Design review of a nanobody against archaeal IF-2 subunit beta

The starting design is a 120-residue nanobody that sits across a helix and neighbouring loops of translation initiation factor IF-2 subunit beta from a Micrarchaeota archaeon. Nothing here has been assayed: every structure and every effect on binding is a model's prediction. Residues are numbered sequentially along each chain, not by an antibody scheme.

Target sequence, possibly one domain of the protein: MSSANYEALLTRVKEKHSVKTSSGERFEAPVFIIALVGSKTFIKNFEEVAEKLRRPKEFLAKFLFKELATPGALQGRELILHAKLQPRLMQEKLASFITRMVMCKECGKPDTHLEHGGRHVEFIVCEACGARRPAL

Starting nanobody: EVQLAESGGGLVEPGGSLRLSCAASGRTSGVFAMGWGRQAPGKQRELVATIFGGGITLYVDSVKGRFTISRDNAKNTVYLQMNSLKPEDTAVYYCNAASPTSPSESKESWGQGTQVTVSS

In silico complex, binder last:
Amino acid sequence: MSSANYEALLTRVKEKHSVKTSSGERFEAPVFIIALVGSKTFIKNFEEVAEKLRRPKEFLAKFLFKELATPGALQGRELILHAKLQPRLMQEKLASFITRMVMCKECGKPDTHLEHGGRHVEFIVCEACGARRPAL
Amino acid sequence: EVQLAESGGGLVEPGGSLRLSCAASGRTSGVFAMGWGRQAPGKQRELVATIFGGGITLYVDSVKGRFTISRDNAKNTVYLQMNSLKPEDTAVYYCNAASPTSPSESKESWGQGTQVTVSS
């Protein structure tokens, strides 16, 4: 996708008065930087990706462990997965996470955060429109 | 197996536009991503645009802002709108689909390719 759907739309509106640009200035959907070493997969920029999505790195890691059926460990700013995983599949799981756990289903904007709603209950709350939904 | 049929290639002048189409058929259930790769003479094939099942798209830097990948859900068809074409975009363009073979592995299918030539 061109840089973040929201930021790209804002840029297009502004260009009606001046200059066209192909991307918004800040938000683009992030991508993993993957290194395959032996039988393991390293996500080199794991923490940076989680920070850009405004999610705890533990939340994203738990999602990946489940989706890939593969154990792993956080190490520094990286995630190590204990299997040789194809990068294309890793990017798919990130795209799935963004769609399911980051994008607001009411307004389509990525500006959301988690709120704790009780024991083991998390809500995705949109900062743009105020919509709330369970993080299931 | 997935069968991929590309169309829309051709000869165009610099600054021109082309729209590539790729129809997927066969065993398309489980395809989690479709996209376009290209191979210029003497170079390795590179993926340039990908669209995932949820609509998230990825592009390489060299085509961002100029190429747009999109999907027609009803027709199992993926398009690549290529604008502001440059001579360095000259390549054979291949449609690509990725499917899982296990939770940790995937396989890719490639079409036969369509030639795009950008020349004055």
């Amino acid at each position: 996708m061109s840089s973040a759907n929201y930021e790209a739309l804002l840029t297009r509106v502004k260009e009606k008065h001046s200059v066209k640009t192909s991307s918004g200035e800040r938000f683009e959907a992030p991508v993993f930087i993957i290194a395959l070493v032996g039988s393991k997969t390293f996500i080199k920029n794991f923490e940076e990706v989680a920070e850009k999505l405004r999610r705890p790195k533990e939340f994203l890691a738990k999602f990946l462990f489940k989706e890939l059926a593969t154990p792993g460990a956080l190490q520094g700013r990286e995630l190590i997965l204990h299997a040789k995983l194809q990068p294309r599949l890793m990017q798919e799981k990130l795209a799935s996470f963004i769609t399911r756990m980051v994008m607001c289903k009411e307004c389509g904007k990525p500006d959301t955060h988690l709120e704790h709603g009780g024991r083991h209950v998390e809500f995705i709350v949109c900062e743009a429109c105020g919509a709330r939904r369970p993080a299931l | 197996e997935v069968q991929l049929a590309e169309s829309g290639g051709g000869l165009v002048e610099p600054g021109g536009s082309l729209r590539l189409s790729c129809a997927a058929s066969g065993r398309t259930s489980g395809v989690f991503a479709m996209g376009w790769g290209r191979q210029a003479p003497g170079k390795q094939r590179e993926l340039v645009a990908t669209i995932f099942g949820g609509g998230i798209t990825l592009y390489v830097d060299s085509v961002k802002g100029r190429f747009t990948i999109s999907r027609d859900n009803a027709k199992n068809t993926v398009y690549l709108q290529m604008n502001s074409l440059k001579p360095e975009d000259t390549a054979v363009y291949y449609c690509n689909a990725a499917s899982p073979t296990s939770p940790s592995e995937s396989k890719e299918s490639w079409g036969q390719g369509t030639q795009v030539t950008v020349s004055s």

The binder's Phe32 in CDR1 and Phe52 in CDR2 cover the target helix from Arg88 to Ala95, with Ile56 and Leu58 alongside. Target Arg88 lies against binder Leu47 and Ala98, hydrogen bonds to Asn96 and forms a salt bridge with Glu108. In CDR3, Pro103 rests on target Ala69 and Ser106 hydrogen bonds to target Gln86, while framework Lys64 pairs with target Glu28. Each step swaps binder residues in the parent sequence, meaning the best design so far, and is judged against it.

The first step changes leucine 58 to methionine in CDR2, where the leucine rests on target Val31 and Gln91. Predicted affinity goes up. The binder shifts, and Met58 keeps Val31 while reaching target Leu94 and Ala95. A longer, unbranched side chain probably fits this hydrophobic patch between loop and helix more readily. Met58 is carried forward.

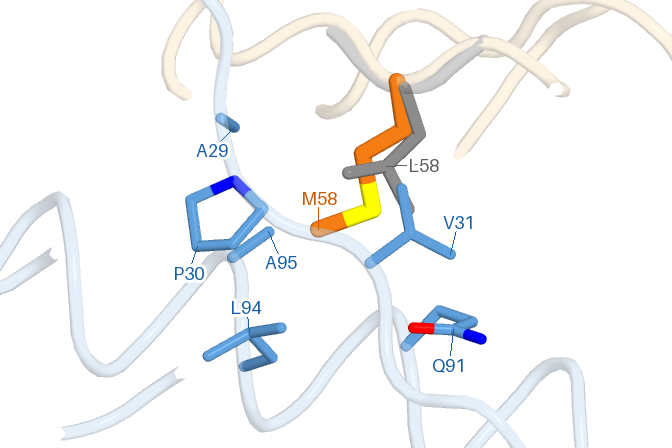
Leucine 58 to methionine near target Val31, Gln91, Leu94 and Ala95, with the old binder laid onto the new pose, the old side chain gray, the new one orange and target residues blue. Each close-up shows one of several predicted models, with close polar atoms joined by dashes; some don't hold up in repeat predictions, and the text doesn't count them.

The next swap is threonine 50 to tryptophan, at a CDR2 position that only grazes target Arg88. The variant shows a loss in predicted affinity. Trp50 lies against target Val31, Arg88 and Gln91, and the backbone of binder Ala33 gains a hydrogen bond to Arg88. The added contacts do not explain the loss, though the binder moves and may be seated less well around the large ring. Thr50 stays.

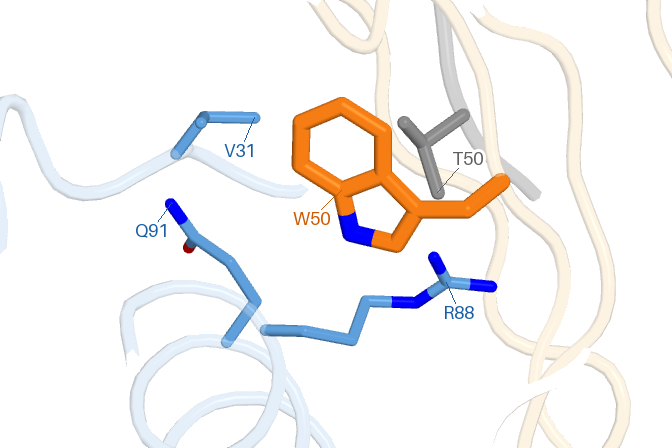
Threonine 50 to tryptophan, with target Val31, Arg88 and Gln91.

Three swaps then come together: threonine 50 to glutamine, tyrosine 59 to aspartate and alanine 98 to tryptophan. Thr50 and Tyr59 lightly brush target Arg88 and Val31 respectively, and Ala98 sits against Arg88. Relative to the parent sequence, this variant probably binds far worse. The model cannot place it reliably, so there are no new contacts to read. Crowding around Arg88 is plausible, but no single swap can be blamed, and all are dropped.

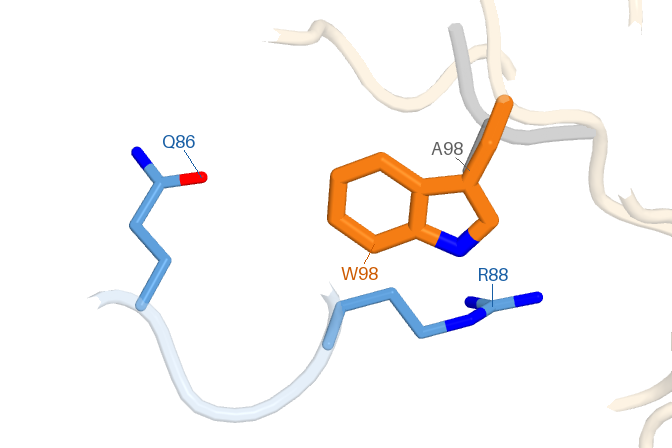
Alanine 98 to tryptophan near target Gln86 and Arg88, with the variant laid onto the earlier design's pose.

In CDR3, a step takes serine 104 to histidine. The serine makes only glancing contact with target Leu85, Gln86 and Leu89. When this swap is applied, predicted binding strengthens. In a shifted pose, His104 hydrogen bonds to target Thr70 and the backbone of Leu68, leans on Leu85 and pairs backbone to backbone with Gln86. A ring with two polar nitrogens seems to suit this spot, spanning a gap that serine is too short to bridge. His104 joins the parent sequence.

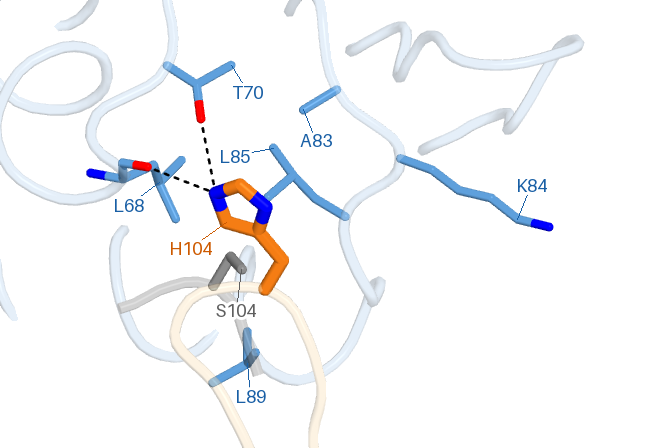
Serine 104 to histidine, with target Leu68, Thr70, Lys84 and Leu85 among the residues drawn.

Back in CDR2, the swap is threonine 57 to serine, where the threonine just skims target Ala29. Following this change, the modelled complex is about equally stable. Ser57 is just as peripheral, which suggests the lost methyl group does little at the interface. The parent sequence keeps Thr57.

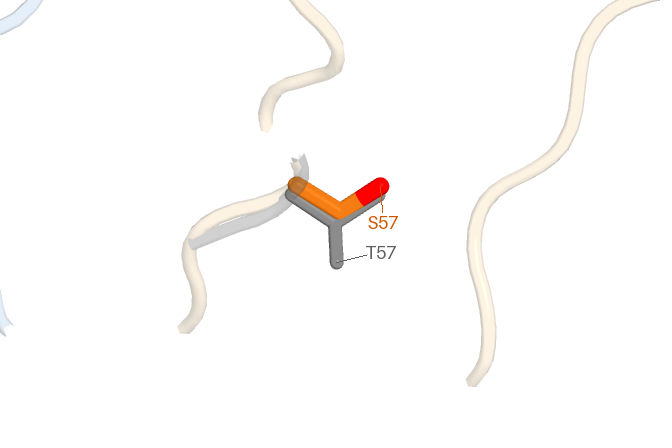
Threonine 57 to serine, with no target residue close enough to be drawn.

Another step changes glutamate 105 to isoleucine in CDR3, where the glutamate lies along target Gln86. Predicted affinity goes down. Ile105 lies along the same residue, so the contacts alone do not account for the drop. A branched hydrocarbon may be a poor neighbour for a polar amide. The swap is discarded.

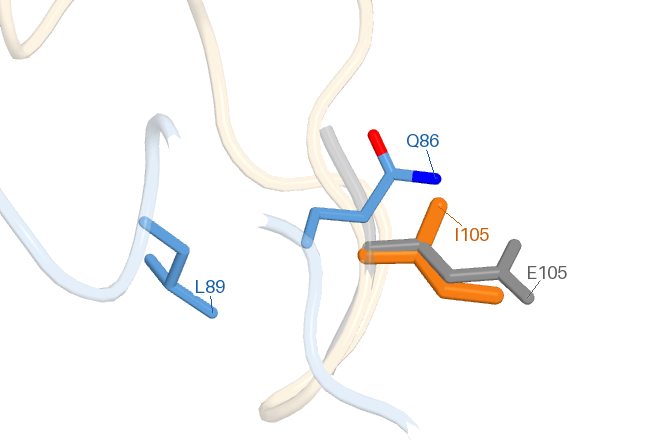
Glutamate 105 to isoleucine, with target Gln86 and Leu89.

One position along, the swap is serine 106 to glutamate. The serine hydrogen bonds to target Gln86. The result is a large loss in predicted affinity. Glu106 still touches Gln86, but the hydrogen bond is gone and the binder shifts. The site may need a small, neutral side chain, particularly with the binder's own Glu105 and Glu108 close in sequence. Ser106 is retained.

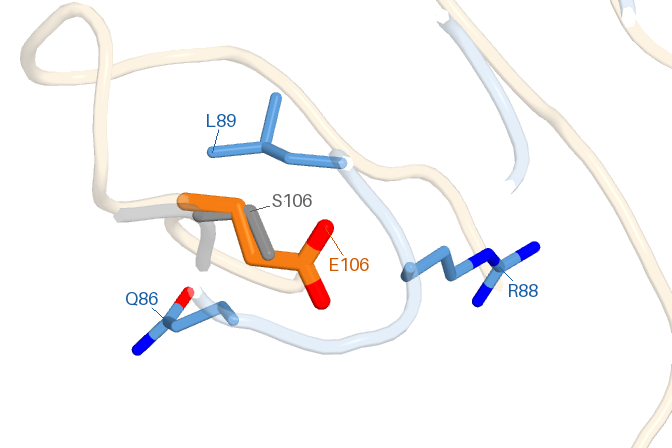
Serine 106 to glutamate, with target Gln86, Arg88 and Leu89.

The following step combines alanine 33 to tryptophan, glycine 35 to tryptophan and phenylalanine 52 to lysine. The two small CDR1 residues are at the edge of contact with target Arg88, and Phe52 covers target Gln91, Glu92 and Ala95. Compared with the parent sequence, the variant probably binds far worse. No dependable binding mode emerges. Two bulky rings could crowd Arg88 or strain the nanobody's fold, and the lysine removes an aromatic surface, but these effects cannot be separated. None is kept.

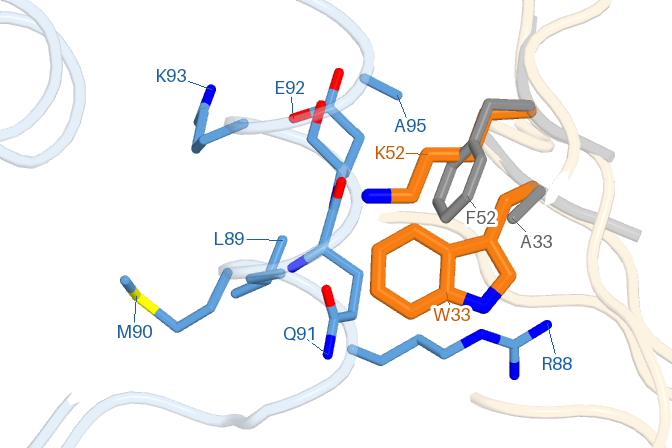
Phenylalanine 52 to lysine and alanine 33 to tryptophan near target Arg88, Gln91, Glu92 and Ala95, with the variant laid onto the earlier design's pose.

Position 106 returns with serine 106 to aspartate, again replacing the residue that hydrogen bonds to target Gln86. With this swap, the hold on the target is expected to weaken sharply. Asp106 only brushes target Gln86, Arg88 and Leu89. Both acids lose the hydrogen bond and fare badly despite the nearby arginine, which suggests that charge, or any bulk beyond serine, is the problem. Ser106 stays.

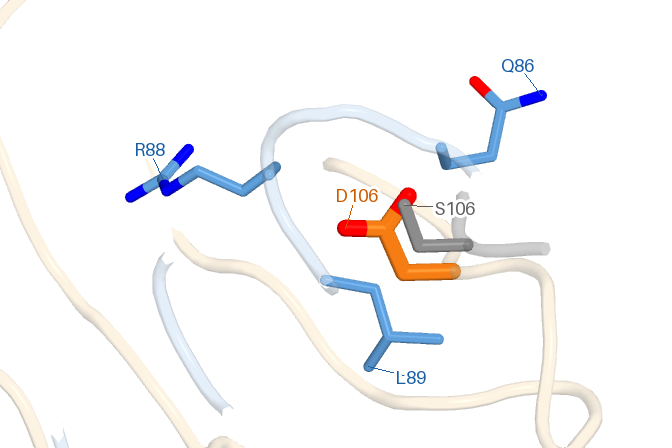
Serine 106 to aspartate, with target Gln86, Arg88 and Leu89.

The next step joins glycine 54 to asparagine, proline 100 to lysine and glutamate 105 to glutamine. Gly54 in CDR2 grazes target Thr99, Pro100 in CDR3 has no consistent partner, and Glu105 lies along target Gln86. Following these swaps, the complex is predicted to be more stable. Asn54 settles on target Ala95 and Thr99, hydrogen bonding to the backbone of the first and also to the second. Gln105 hydrogen bonds to target Gln86 and the backbone of Lys84. Lys100 rests on target Leu89, though it brings a positive charge near target Lys93. Amides can both donate and accept hydrogen bonds, which may suit these polar edges, but the gain belongs to the three swaps as a set. All are carried forward.

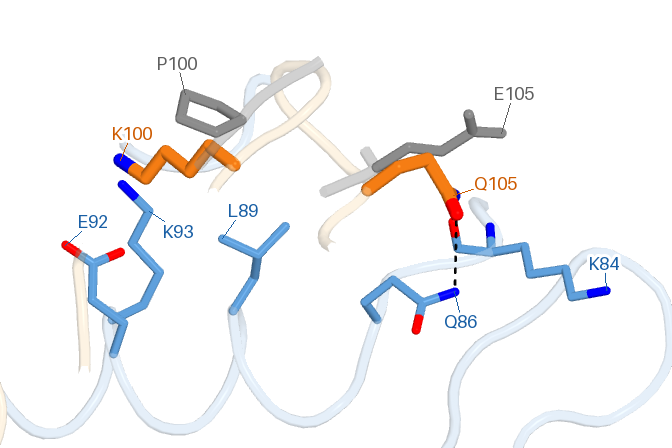
Glutamate 105 to glutamine and proline 100 to lysine, with target Lys84, Gln86, Leu89, Glu92 and Lys93.

In CDR1, a step takes phenylalanine 32 to tryptophan. The phenyl ring lies across target Arg88, Leu89 and Glu92. Predicted affinity falls steeply. The model finds no trustworthy placement for the variant. The likely reading is that phenylalanine already fills this space and a larger aromatic does not fit. Phe32 remains.

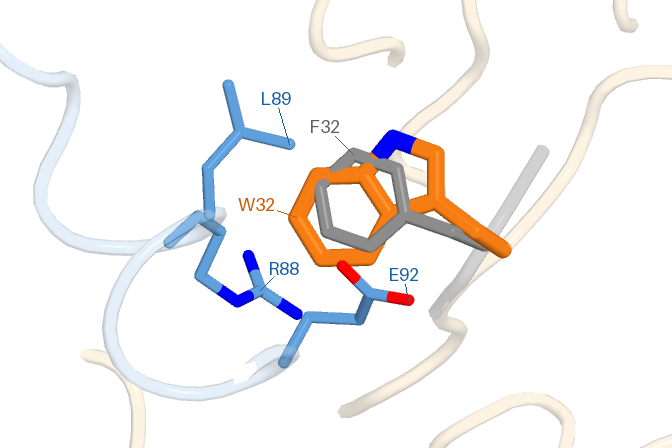
Phenylalanine 32 to tryptophan near target Arg88, Leu89 and Glu92, with the variant laid onto the earlier design's pose.

The swap of phenylalanine 52 to glutamine alters the ring that covers target Gln91, Glu92 and Ala95. This variant brings a large loss in predicted affinity. Its position on the target becomes uncertain, as it does for the earlier variant containing Lys52. A flexible polar side chain probably cannot replace a flat nonpolar face against the helix, even where the target's residues are partly polar. Phe52 is kept.

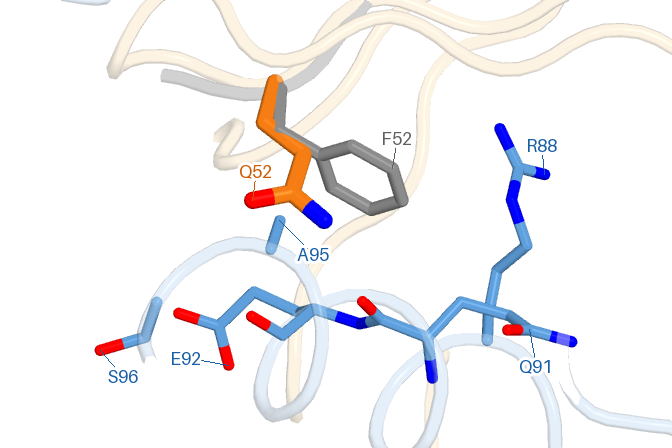
Phenylalanine 52 to glutamine near target Gln91, Glu92 and Ala95, with the variant laid onto the earlier design's pose.

Next is alanine 98 to glycine, at the CDR3 residue that sits against target Arg88. Relative to the parent sequence, the variant probably binds far worse. It yields no reliable complex. Glycine removes the methyl group and may loosen the base of CDR3. Together with the earlier variant containing Trp98, where other swaps confuse the picture, this suggests a close fit for alanine. Ala98 stays.

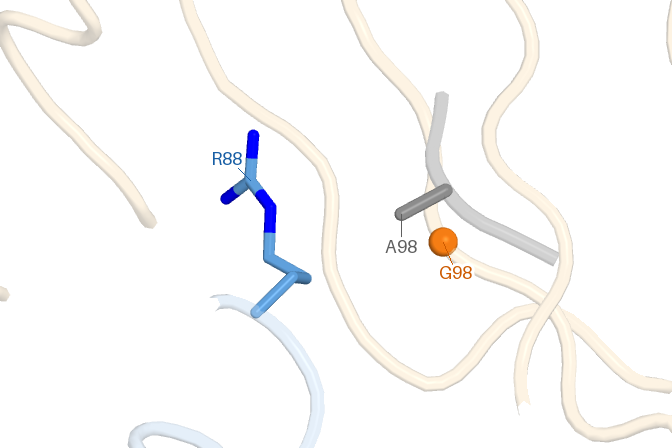
Alanine 98 to glycine, with target Arg88.

A step in CDR2 changes isoleucine 56 to leucine. By now the isoleucine contacts target Ala95, Ile98 and Thr99. When the swap is applied, contact with the target should weaken. Leu56 keeps Ala95 and Ile98 but loses Thr99. Binder Asn54 also stops packing against Ala95, and Met58 loses the contact it has in the parent with target Gln91. The position of the branch appears to matter for seating the whole loop. Ile56 is retained.

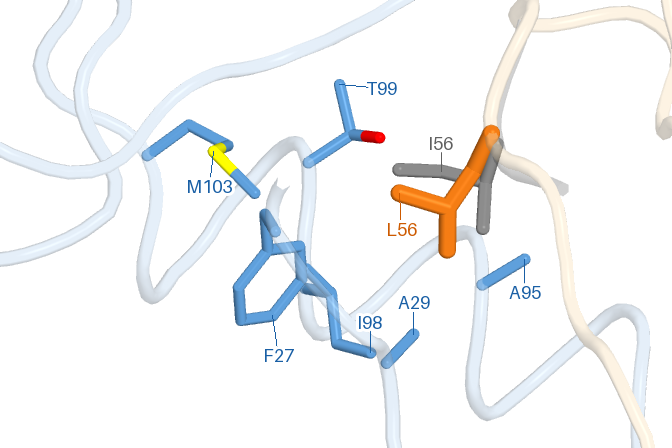
Isoleucine 56 to leucine, with target Ala95, Ile98 and Thr99 among the residues drawn.

Nearby, the swap is tyrosine 59 to phenylalanine, where the tyrosine now leans on target Arg26. After this change, the modelled complex is about as stable as before. The binder shifts and Phe59 only skims target Val31. Binder Thr68 loses a hydrogen bond to Arg26, while binder Lys64 gains contact with target Glu28. These peripheral contacts seem to trade against each other at little cost. The parent sequence keeps Tyr59.

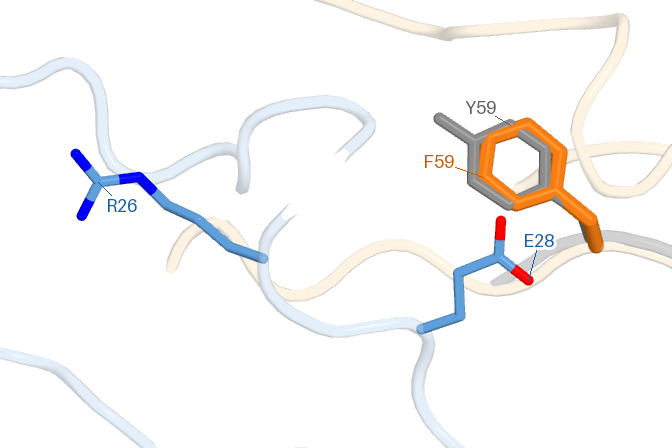
Tyrosine 59 to phenylalanine, with target Arg26 and Glu28.

In CDR3, a step takes serine 102 to tyrosine. The serine has only slight contact with target Leu89. Predicted affinity goes down by a wide margin. Tyr102 finds no lasting partner, and the pose changes. His104 gains packing against target Leu68 but loses its hydrogen bonds to Thr70 and the Gln86 backbone, and Gln105 loses its bond to the backbone of target Lys84. The bulky ring probably disturbs the loop shape that presents those residues. Ser102 stays.

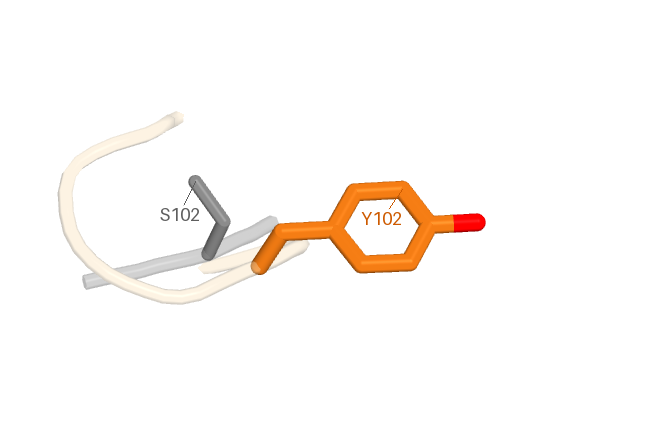
Serine 102 to tyrosine, with the old binder laid onto the new pose and no target residue close enough to be drawn.

The best design overall carries Asn54, Met58, Lys100, His104 and Gln105. It is predicted to bind far better than the starting design, and its interface is modelled with confidence.

Final nanobody: EVQLAESGGGLVEPGGSLRLSCAASGRTSGVFAMGWGRQAPGKQRELVATIFGNGITMYVDSVKGRFTISRDNAKNTVYLQMNSLKPEDTAVYYCNAASKTSPHQSKESWGQGTQVTVSS

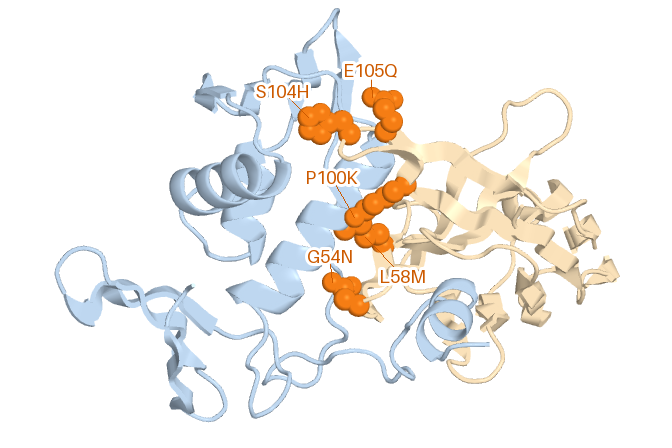
The whole final complex, with the target pale blue, the binder pale orange and the side chains that differ from the start as orange spheres.

The predictions favor a binder that fits closely along the target helix from Arg88 to Thr99. They favor phenylalanine at binder positions 32 and 52, alanine at 98, isoleucine at 56 and a flexible hydrophobic methionine at 58. Target Arg88 remains held by binder Leu47, Asn96 and Glu108, although none of these is varied. At the edges, the favored residues make hydrogen bonds: His104 to the target's Leu68, Thr70 and Gln86, and, as part of a set with Lys100, Asn54 at target Ala95 and Thr99 and Gln105 at target Lys84 and Gln86. Binder positions 57 and 59 tolerate conservative swaps. Like charges remain between binder Lys100 and target Lys93, and between binder Lys64 and target Lys52, at unknown cost. The predictions argue against tryptophan near target Arg88, a polar replacement for binder Phe52, glycine at 98, isoleucine at 105, an acid in place of Ser106 and a bulky ring in place of Ser102.